User: The target is an HTH marR-type domain-containing protein from Actinomycetes.

Target sequence: MQSVDPDEGAQTVHRLRALAVELNLLGAEFAQLHGLHTTDLRALICILDADRAGLVATPGWLGSQLGINSASVTALLDRMEKADLIRRDRDADDRRRSLLAVTPRAVDLGRTFFGPLIDRTASVLDDFDAPERATISRFLDGVNRAVTVERQAGAQRTDGAESRSRTRRAGDPA

Starting binder: SEEEEERRREEARRIMERILKELKESGEIDSSRATILRMYFRMYQEYYPDDPFYALYMLRYFLR

Structure prediction before any mutation:
Amino acid sequence: MQSVDPDEGAQTVHRLRALAVELNLLGAEFAQLHGLHTTDLRALICILDADRAGLVATPGWLGSQLGINSASVTALLDRMEKADLIRRDRDADDRRRSLLAVTPRAVDLGRTFFGPLIDRTASVLDDFDAPERATISRFLDGVNRAVTVERQAGAQRTDGAESRSRTRRAGDPA
Amino acid sequence: SEEEEERRREEARRIMERILKELKESGEIDSSRATILRMYFRMYQEYYPDDPFYALYMLRYFLR
């Protein structure tokens, strides 16, 4: 295995960044179409990801994921519940907190809006044979892991700086 | 028929409760997670009343 030319690596990152911009614009369009704030869409994704990971979503946890305060979380949840995008119920183990779930309506809206992207992606993949598709998947998985590692390294640098400066370290839920 | 649909809804609910009980006893989920999954099951039965077992299909999706 030979080392990748630095120019090729930079071009790959440029392509990924351009794609990320387009995906963000698509998500903003979804939010605008449904009278949602872009943070509302991020909240829906966070709750669904928690479910897939076997975790529970609570308002406090959600605030830490989105980087917003409790008043902003309350406003977001009230708005989304009125739109029938989420449901809340008391936690049997701790009645001071709510558990959050995404409604079937929200899931169906997401499928309808992003379904065409899935179809277009499938059409692109038709140009590739099975070994090529496997290579593409391996590449995408590798890049996702690399981005995750970089984000975690950045978070550790922030934690270290807060610890050294004695700022609000433990009060900022992650 | 409506009567058959009701029986299938109840059958699906009993299967859901058995699955959640087994998962709690095995330690795979805690009480809070079981509450979330029960919320999803009830929502899917409400939204898709003509397909009583779709709620179970969706429950298994969330268990992945």

Model: Every structure and binding effect here is computed, not measured.

User: Binder Y44, on helix 2, rests against target P104. What does Y44→M do?

Model: Computed binding goes down, so Y44 stays. The mutant has no reliable predicted placement, leaving its contacts unknown. Tyrosine's flat ring may suit the proline better than a flexible chain does.

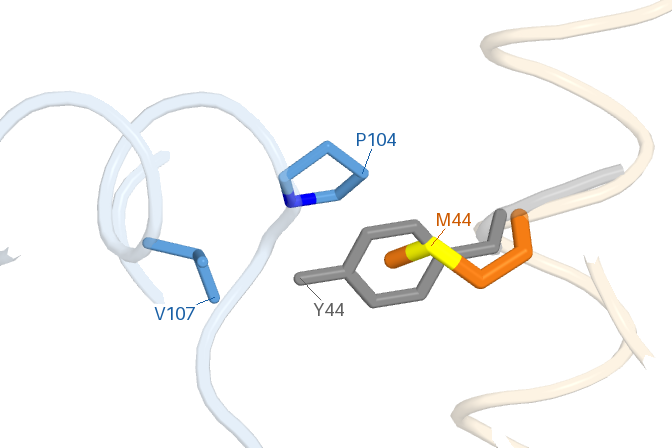
Y44→M near target P104 and V107, with the old side chain gray, the new one orange and target residues blue. Here and below, any dashes link polar atoms that lie close in one sampled model; only those that persist from model to model count as bonds in the text.

User: On the same helix, binder T35 touches target L99. What about T35→Q?

Model: Computed binding goes up sharply, making this the best design so far. Q35 still touches L99 and adds hydrogen bonds to target D89 and the backbone of target R90 and A92. Its longer side chain probably reaches partners that threonine cannot.

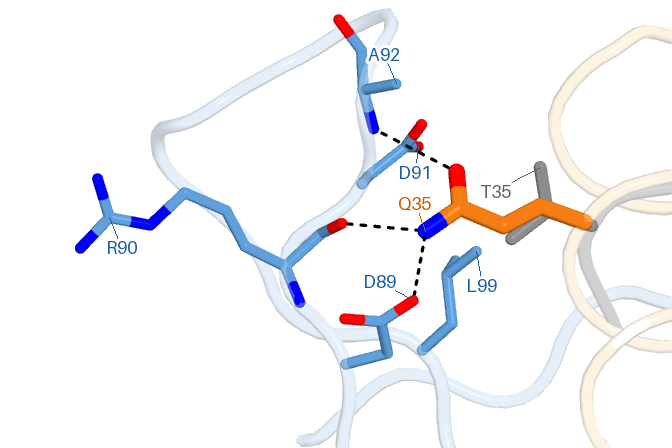
T35→Q with target D89, R90, A92 and L99.

User: Binder I36, also on helix 2, sits against target V56 and L99. How does I36→V fare?

Model: Computed binding goes up, and V36 is carried forward with Q35. Valine touches the same residues, so the contacts don't explain the gain. A smaller nonpolar group may simply fit more comfortably.

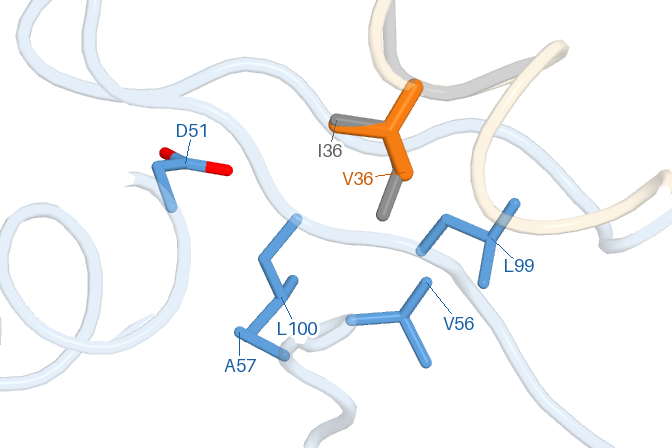
I36→V with target V56 and L99.

User: A helical turn along, binder Y40 lies against target D51, A101 and V102, hydrogen-bonding to D51 and the V102 backbone. What happens with Y40→F?

Model: Computed binding goes far down, and Y40 stays. No dependable complex is predicted. Phenylalanine lacks only the hydroxyl, which suggests that those hydrogen bonds matter.

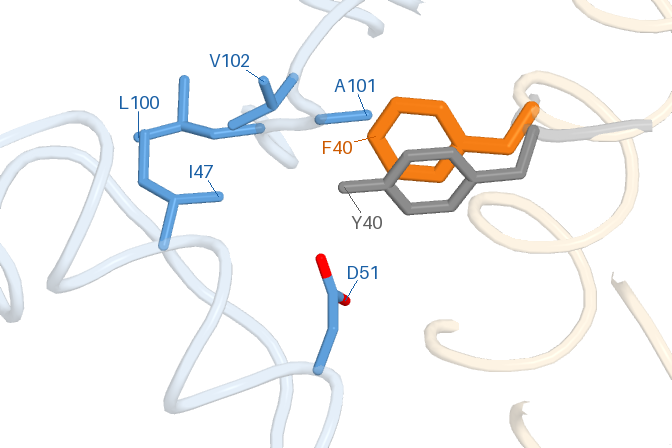
Y40→F overlaid on the earlier design's pose, with target D51, A101 and V102.

User: Binder V36 touches target V56 and L99, while binder F62, on helix 3, touches target D51. What about V36→Y with F62→H?

Model: The pair sends computed binding steeply down, so neither is kept. Y36 retains valine's partners, adds target D51 and L100, and hydrogen-bonds to the L100 backbone. H62 touches and hydrogen-bonds to D51. However, binder Y40 loses its hold on D51, and binder S32 loses its bond to target D91. The new residues may displace better interactions, though the blame can't be divided.

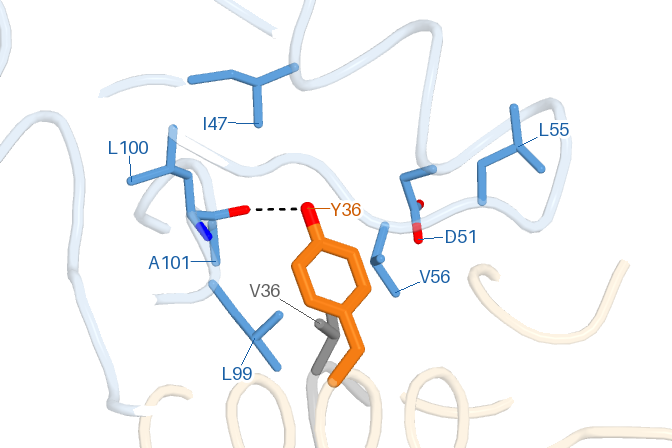
V36→Y with target D51, V56, L99 and L100.

User: Binder R42, on helix 2, forms a salt bridge with target D89. And R42→M?

Model: Computed binding goes down a long way, and R42 stays. Where this mutant would sit is uncertain, but losing the positive charge opposite D89 is a plausible cause.

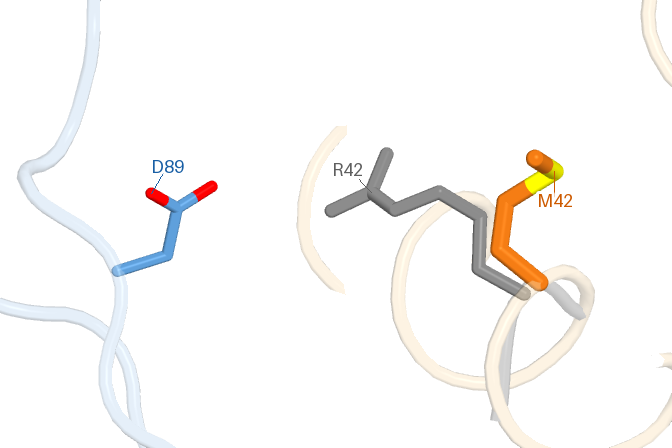
R42→M overlaid on the earlier design's pose, with target D89.

User: Further along that helix, binder E46 forms a salt bridge with target R87. What does E46→T do?

Model: It takes computed binding sharply down and is dropped. T46 makes no lasting target contact, and binder Y47 loses its hydrogen bond to target D84. Short, neutral threonine apparently cannot replace the charge pair, which may also steady its neighbor.

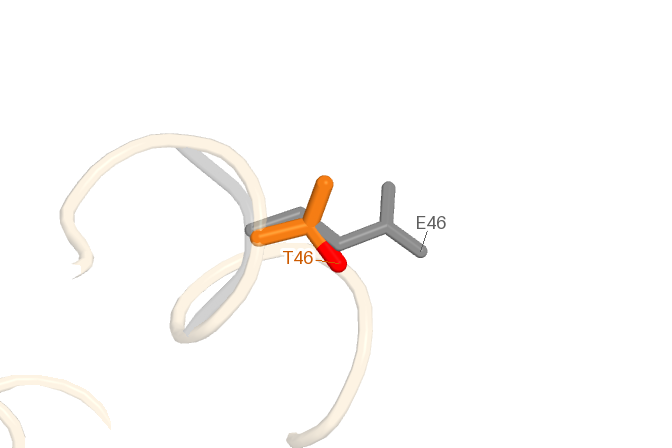
E46→T with the old binder overlaid on the new pose and no target residue close enough to draw.

User: Back at binder V36, against target V56 and L99, what about V36→Q?

Model: Computed binding goes down, so valine remains. Q36 hydrogen-bonds to the backbone of target L100 but gives up both nonpolar contacts. That bond probably doesn't repay the lost packing.

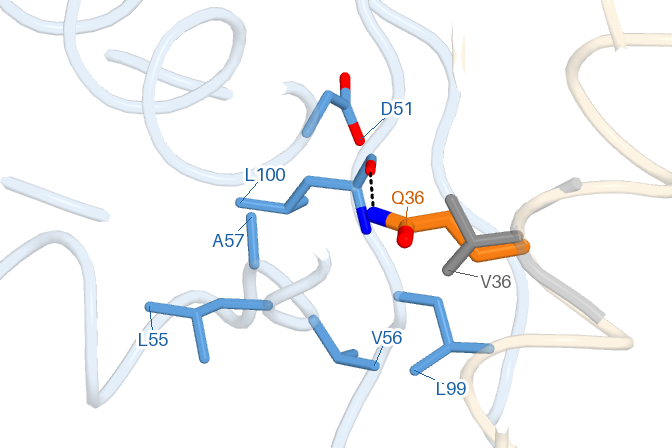
V36→Q with target V56, L99 and L100.

User: Binder Y40 hydrogen-bonds to target D51 and the target V102 backbone, and binder F62 touches D51. How does Y40→R with F62→M fare?

Model: Computed binding goes up, and both edits join the best design so far. R40 forms a salt bridge with D51 and lies against V102, while M62 only grazes D51. Binder M43 gains contact with target A101, though binder V36 loses target V56 and binder M39 loses target L99. The new charge pair may drive the gain, but neither edit is tested alone.

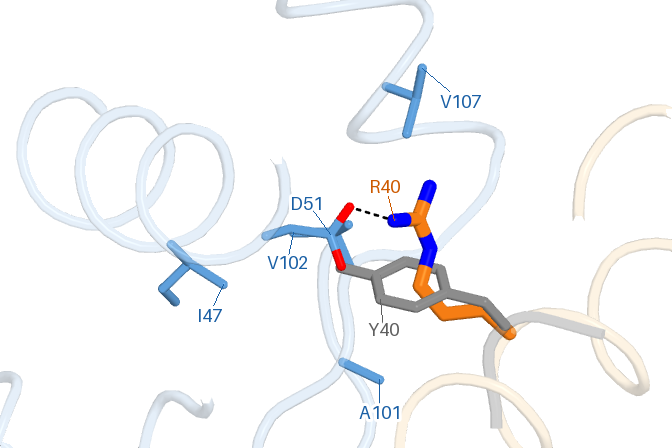
Y40→R with target D51, A101 and V102.

User: Early in helix 2, binder S32 hydrogen-bonds to target D91 and R97 and touches target L99. What follows from S32→K?

Model: Computed binding goes down, and serine stays. K32 touches target V56 and D91, and binder V36 regains V56, but both hydrogen bonds disappear. A small hydroxyl seems better suited to this target loop than a long, positive chain.

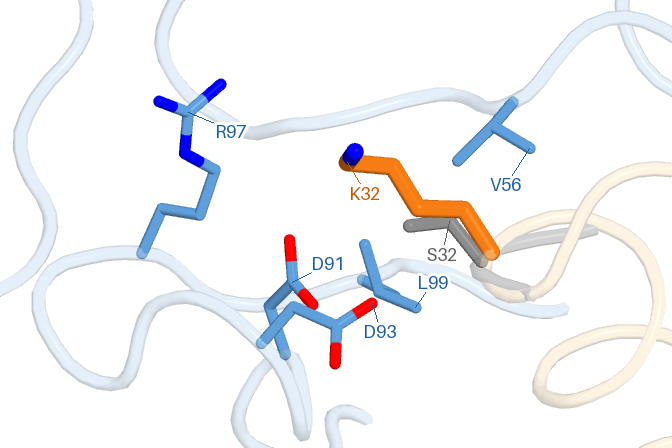
S32→K with target V56, D91, R97 and L99.

User: Binder Q35 touches target L99 and bonds to target D89, R90 and A92, while binder E46 pairs with target R87. What about Q35→M with E46→A?

Model: Together they bring computed binding far down, and both are discarded. M35 touches D89 and L99 without hydrogen bonds, and A46 has no stable partner. Either loss of polar contacts could be responsible, or both.

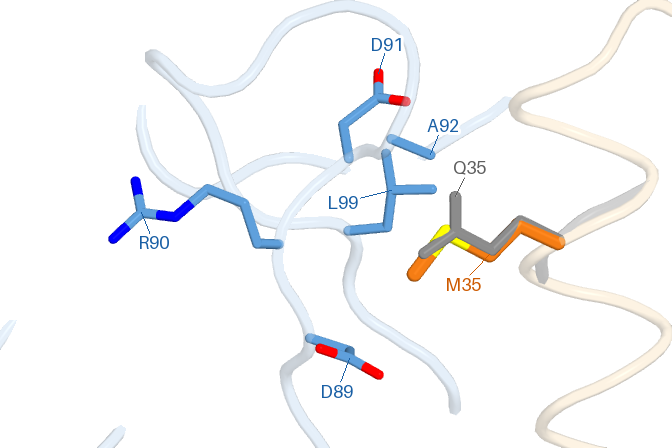
Q35→M with target D89, R90, A92 and L99.

User: Binder S32 bonds to target D91 and R97, and binder R40 pairs with target D51. What do S32→T and R40→D do together?

Model: Computed binding goes down heavily, so neither is kept. The predictions give no trustworthy arrangement. Aspartate would be expected to repel D51, although threonine's extra methyl could also contribute.

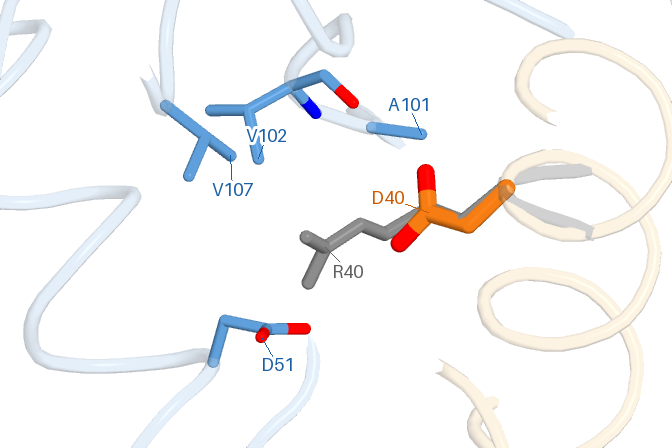
R40→D overlaid on the earlier design's pose, with target D51, A101 and V102.

User: Binder S1, in a loop at the chain's start, has no persistent target contact. And S1→G?

Model: Computed binding is essentially unchanged, and S1 stays. Glycine finds no partner either, which probably explains the tie. Binder R40 picks up target A101 without evident benefit.

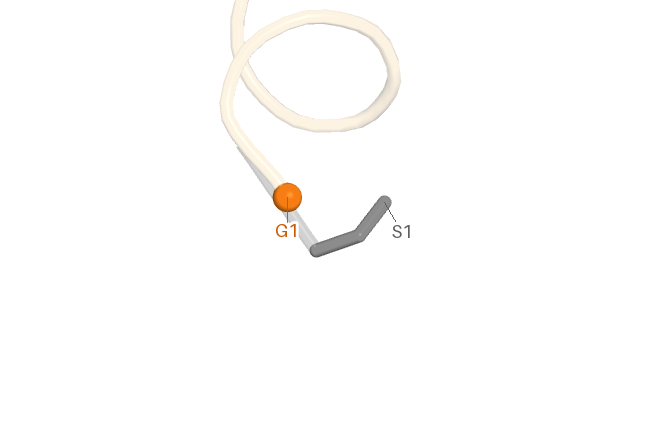
S1→G, with no target residue close enough to draw.

User: Binder Q35 bonds to target D89, R90 and A92, and both it and binder V36 touch target L99. What about Q35→W with V36→F?

Model: Computed binding goes steeply down, and both edits are dropped. This mutant can't be placed reliably. Adjacent bulky rings may crowd the surface around L99, and glutamine's amide is gone too.

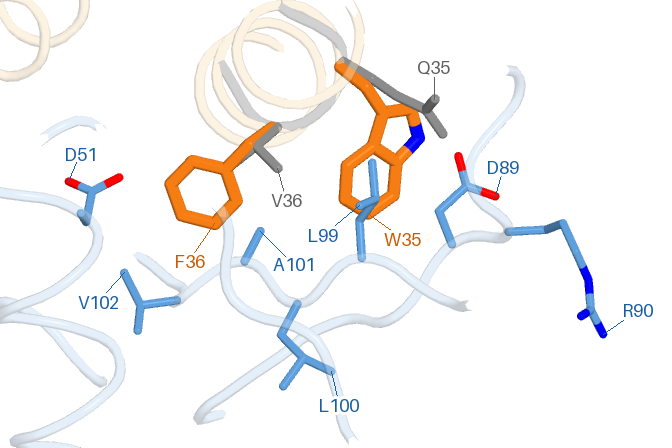
Q35→W and V36→F overlaid on the earlier design's pose, with target D51, D89, R90 and L99.

User: Binder Y44 still rests on target P104. How does Y44→W do?

Model: Computed binding goes down, so tyrosine stays. W44 also rests on P104, and binder R40 adds contact with target A101 and a hydrogen bond to the target V102 backbone. These contacts don't account for the decline.

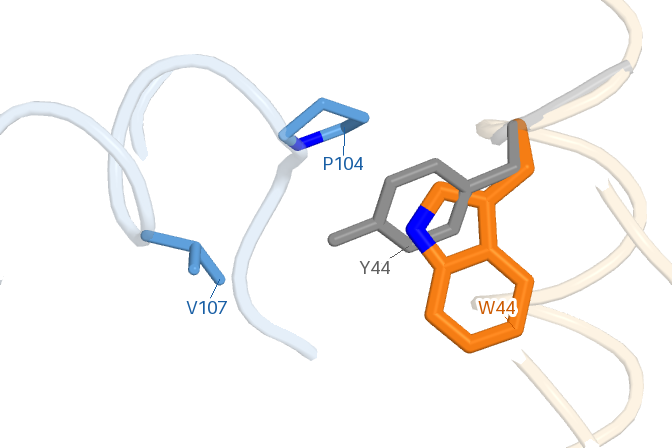
Y44→W with target P104 and V107.

User: Binder R33, on helix 2, forms a salt bridge with target D51, bonds to its backbone and touches target G54. What about R33→Y?

Model: That takes computed binding down, and R33 remains. Y33 keeps the backbone bond and G54 contact and adds target L55 and V56, while binder R40 gains target A101. The extra packing apparently can't replace the salt bridge.

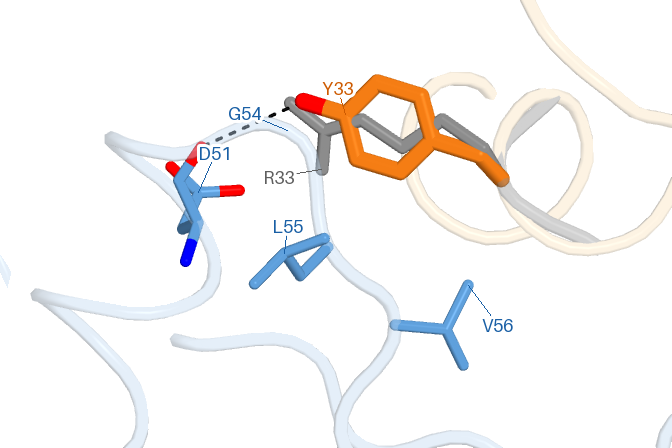
R33→Y with target D51, G54, L55 and V56.

User: With binder Y44 against target P104, what does Y44→M do in the best design so far?

Model: Computed binding goes down here too, and the edit is dropped. M44 only brushes P104, although binder R40 gains target A101 and a bond to the target V102 backbone. Since tryptophan also falls short, tyrosine's particular shape or hydroxyl may matter.

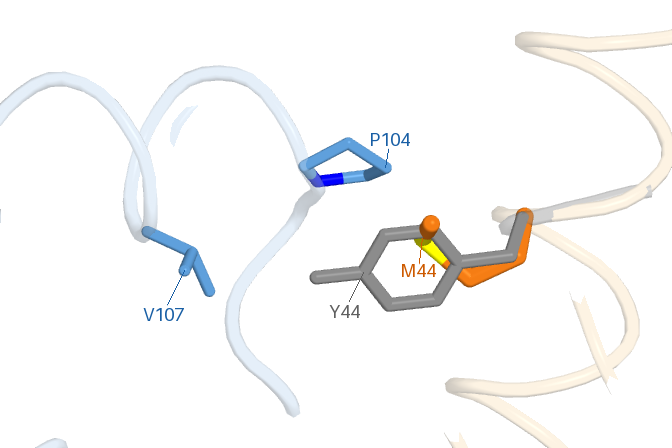
Y44→M with target P104 and V107.

User: Midway along helix 2, binder M39 lies across target R87, R88, D89 and A101. And M39→R?

Model: Computed binding goes far down, so M39 stays. No convincing complex emerges. Arginine may fit poorly because it brings a positive charge into a packed site beside R87.

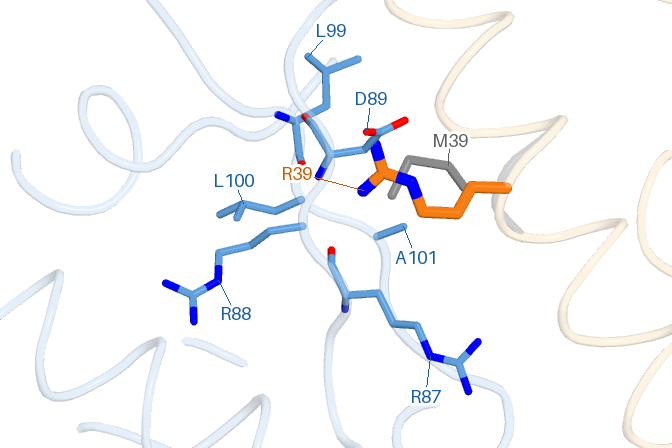
M39→R overlaid on the earlier design's pose, with target R87, R88, D89 and A101.

User: Binder Q35 touches target L99 and bonds to target D89 and the backbone of target R90 and A92. What does Q35→W do alone?

Model: It sends computed binding sharply down, and glutamine stays. W35 touches D89 and L99 and still hydrogen-bonds to D89, but both backbone bonds vanish. Binder R40 again adds target A101 and the bond to the target V102 backbone. Threonine and methionine also miss the R90 and A92 bonds, so these probably underlie glutamine's advantage.

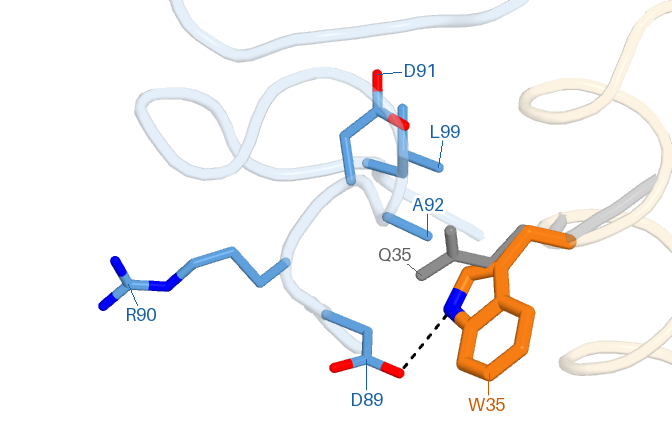
Q35→W with target D89, R90, A92 and L99.

User: Which design is best overall?

Model: The one carrying T35→Q, I36→V, Y40→R and F62→M. Its computed binding is far above the starting binder's, and its interface is predicted with confidence.

Its sequence: SEEEEERRREEARRIMERILKELKESGEIDSSRAQVLRMRFRMYQEYYPDDPFYALYMLRYMLR

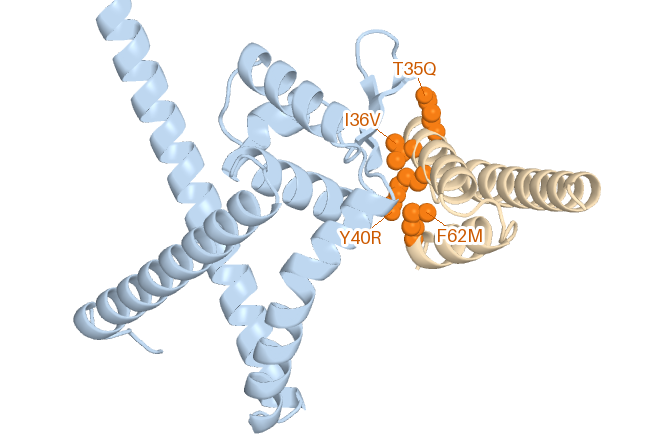
The whole final complex, with the target pale blue, the binder pale orange and side chains that differ from the start as orange spheres.

User: What does this target want from a binder?

Model: The predictions favor an interface carried by binder helix 2, with polar anchors around nonpolar packing. At one end, binder S32 offers a small hydroxyl to target D91 and R97, and binder Q35 extends an amide to target D89 and the nearby backbone. In the middle, they favor small, nonpolar valine at binder position 36 against target L99, and uncharged methionine at 39 across the target's strands. Tyrosine is preferred at binder position 44, over target P104. Binder S31, M43 and Y47 also make contacts, but no mutant tests them.

Complementary charges are favored too: binder R33 and R40 face target D51, and binder E46 faces target R87. Position 40 seems to need a hydrogen-bond donor, though arginine's gain is seen only alongside F62→M. Binder R42 is favored over methionine, even though its salt bridge to target D89 is not among the final contacts.

The predictions argue against bulky rings at binder positions 35 and 36, glutamine at 36, lysine at 32, arginine at 39 and, probably, a negative charge at 40. They also disfavor trading a salt bridge or well-placed hydrogen bonds for extra packing.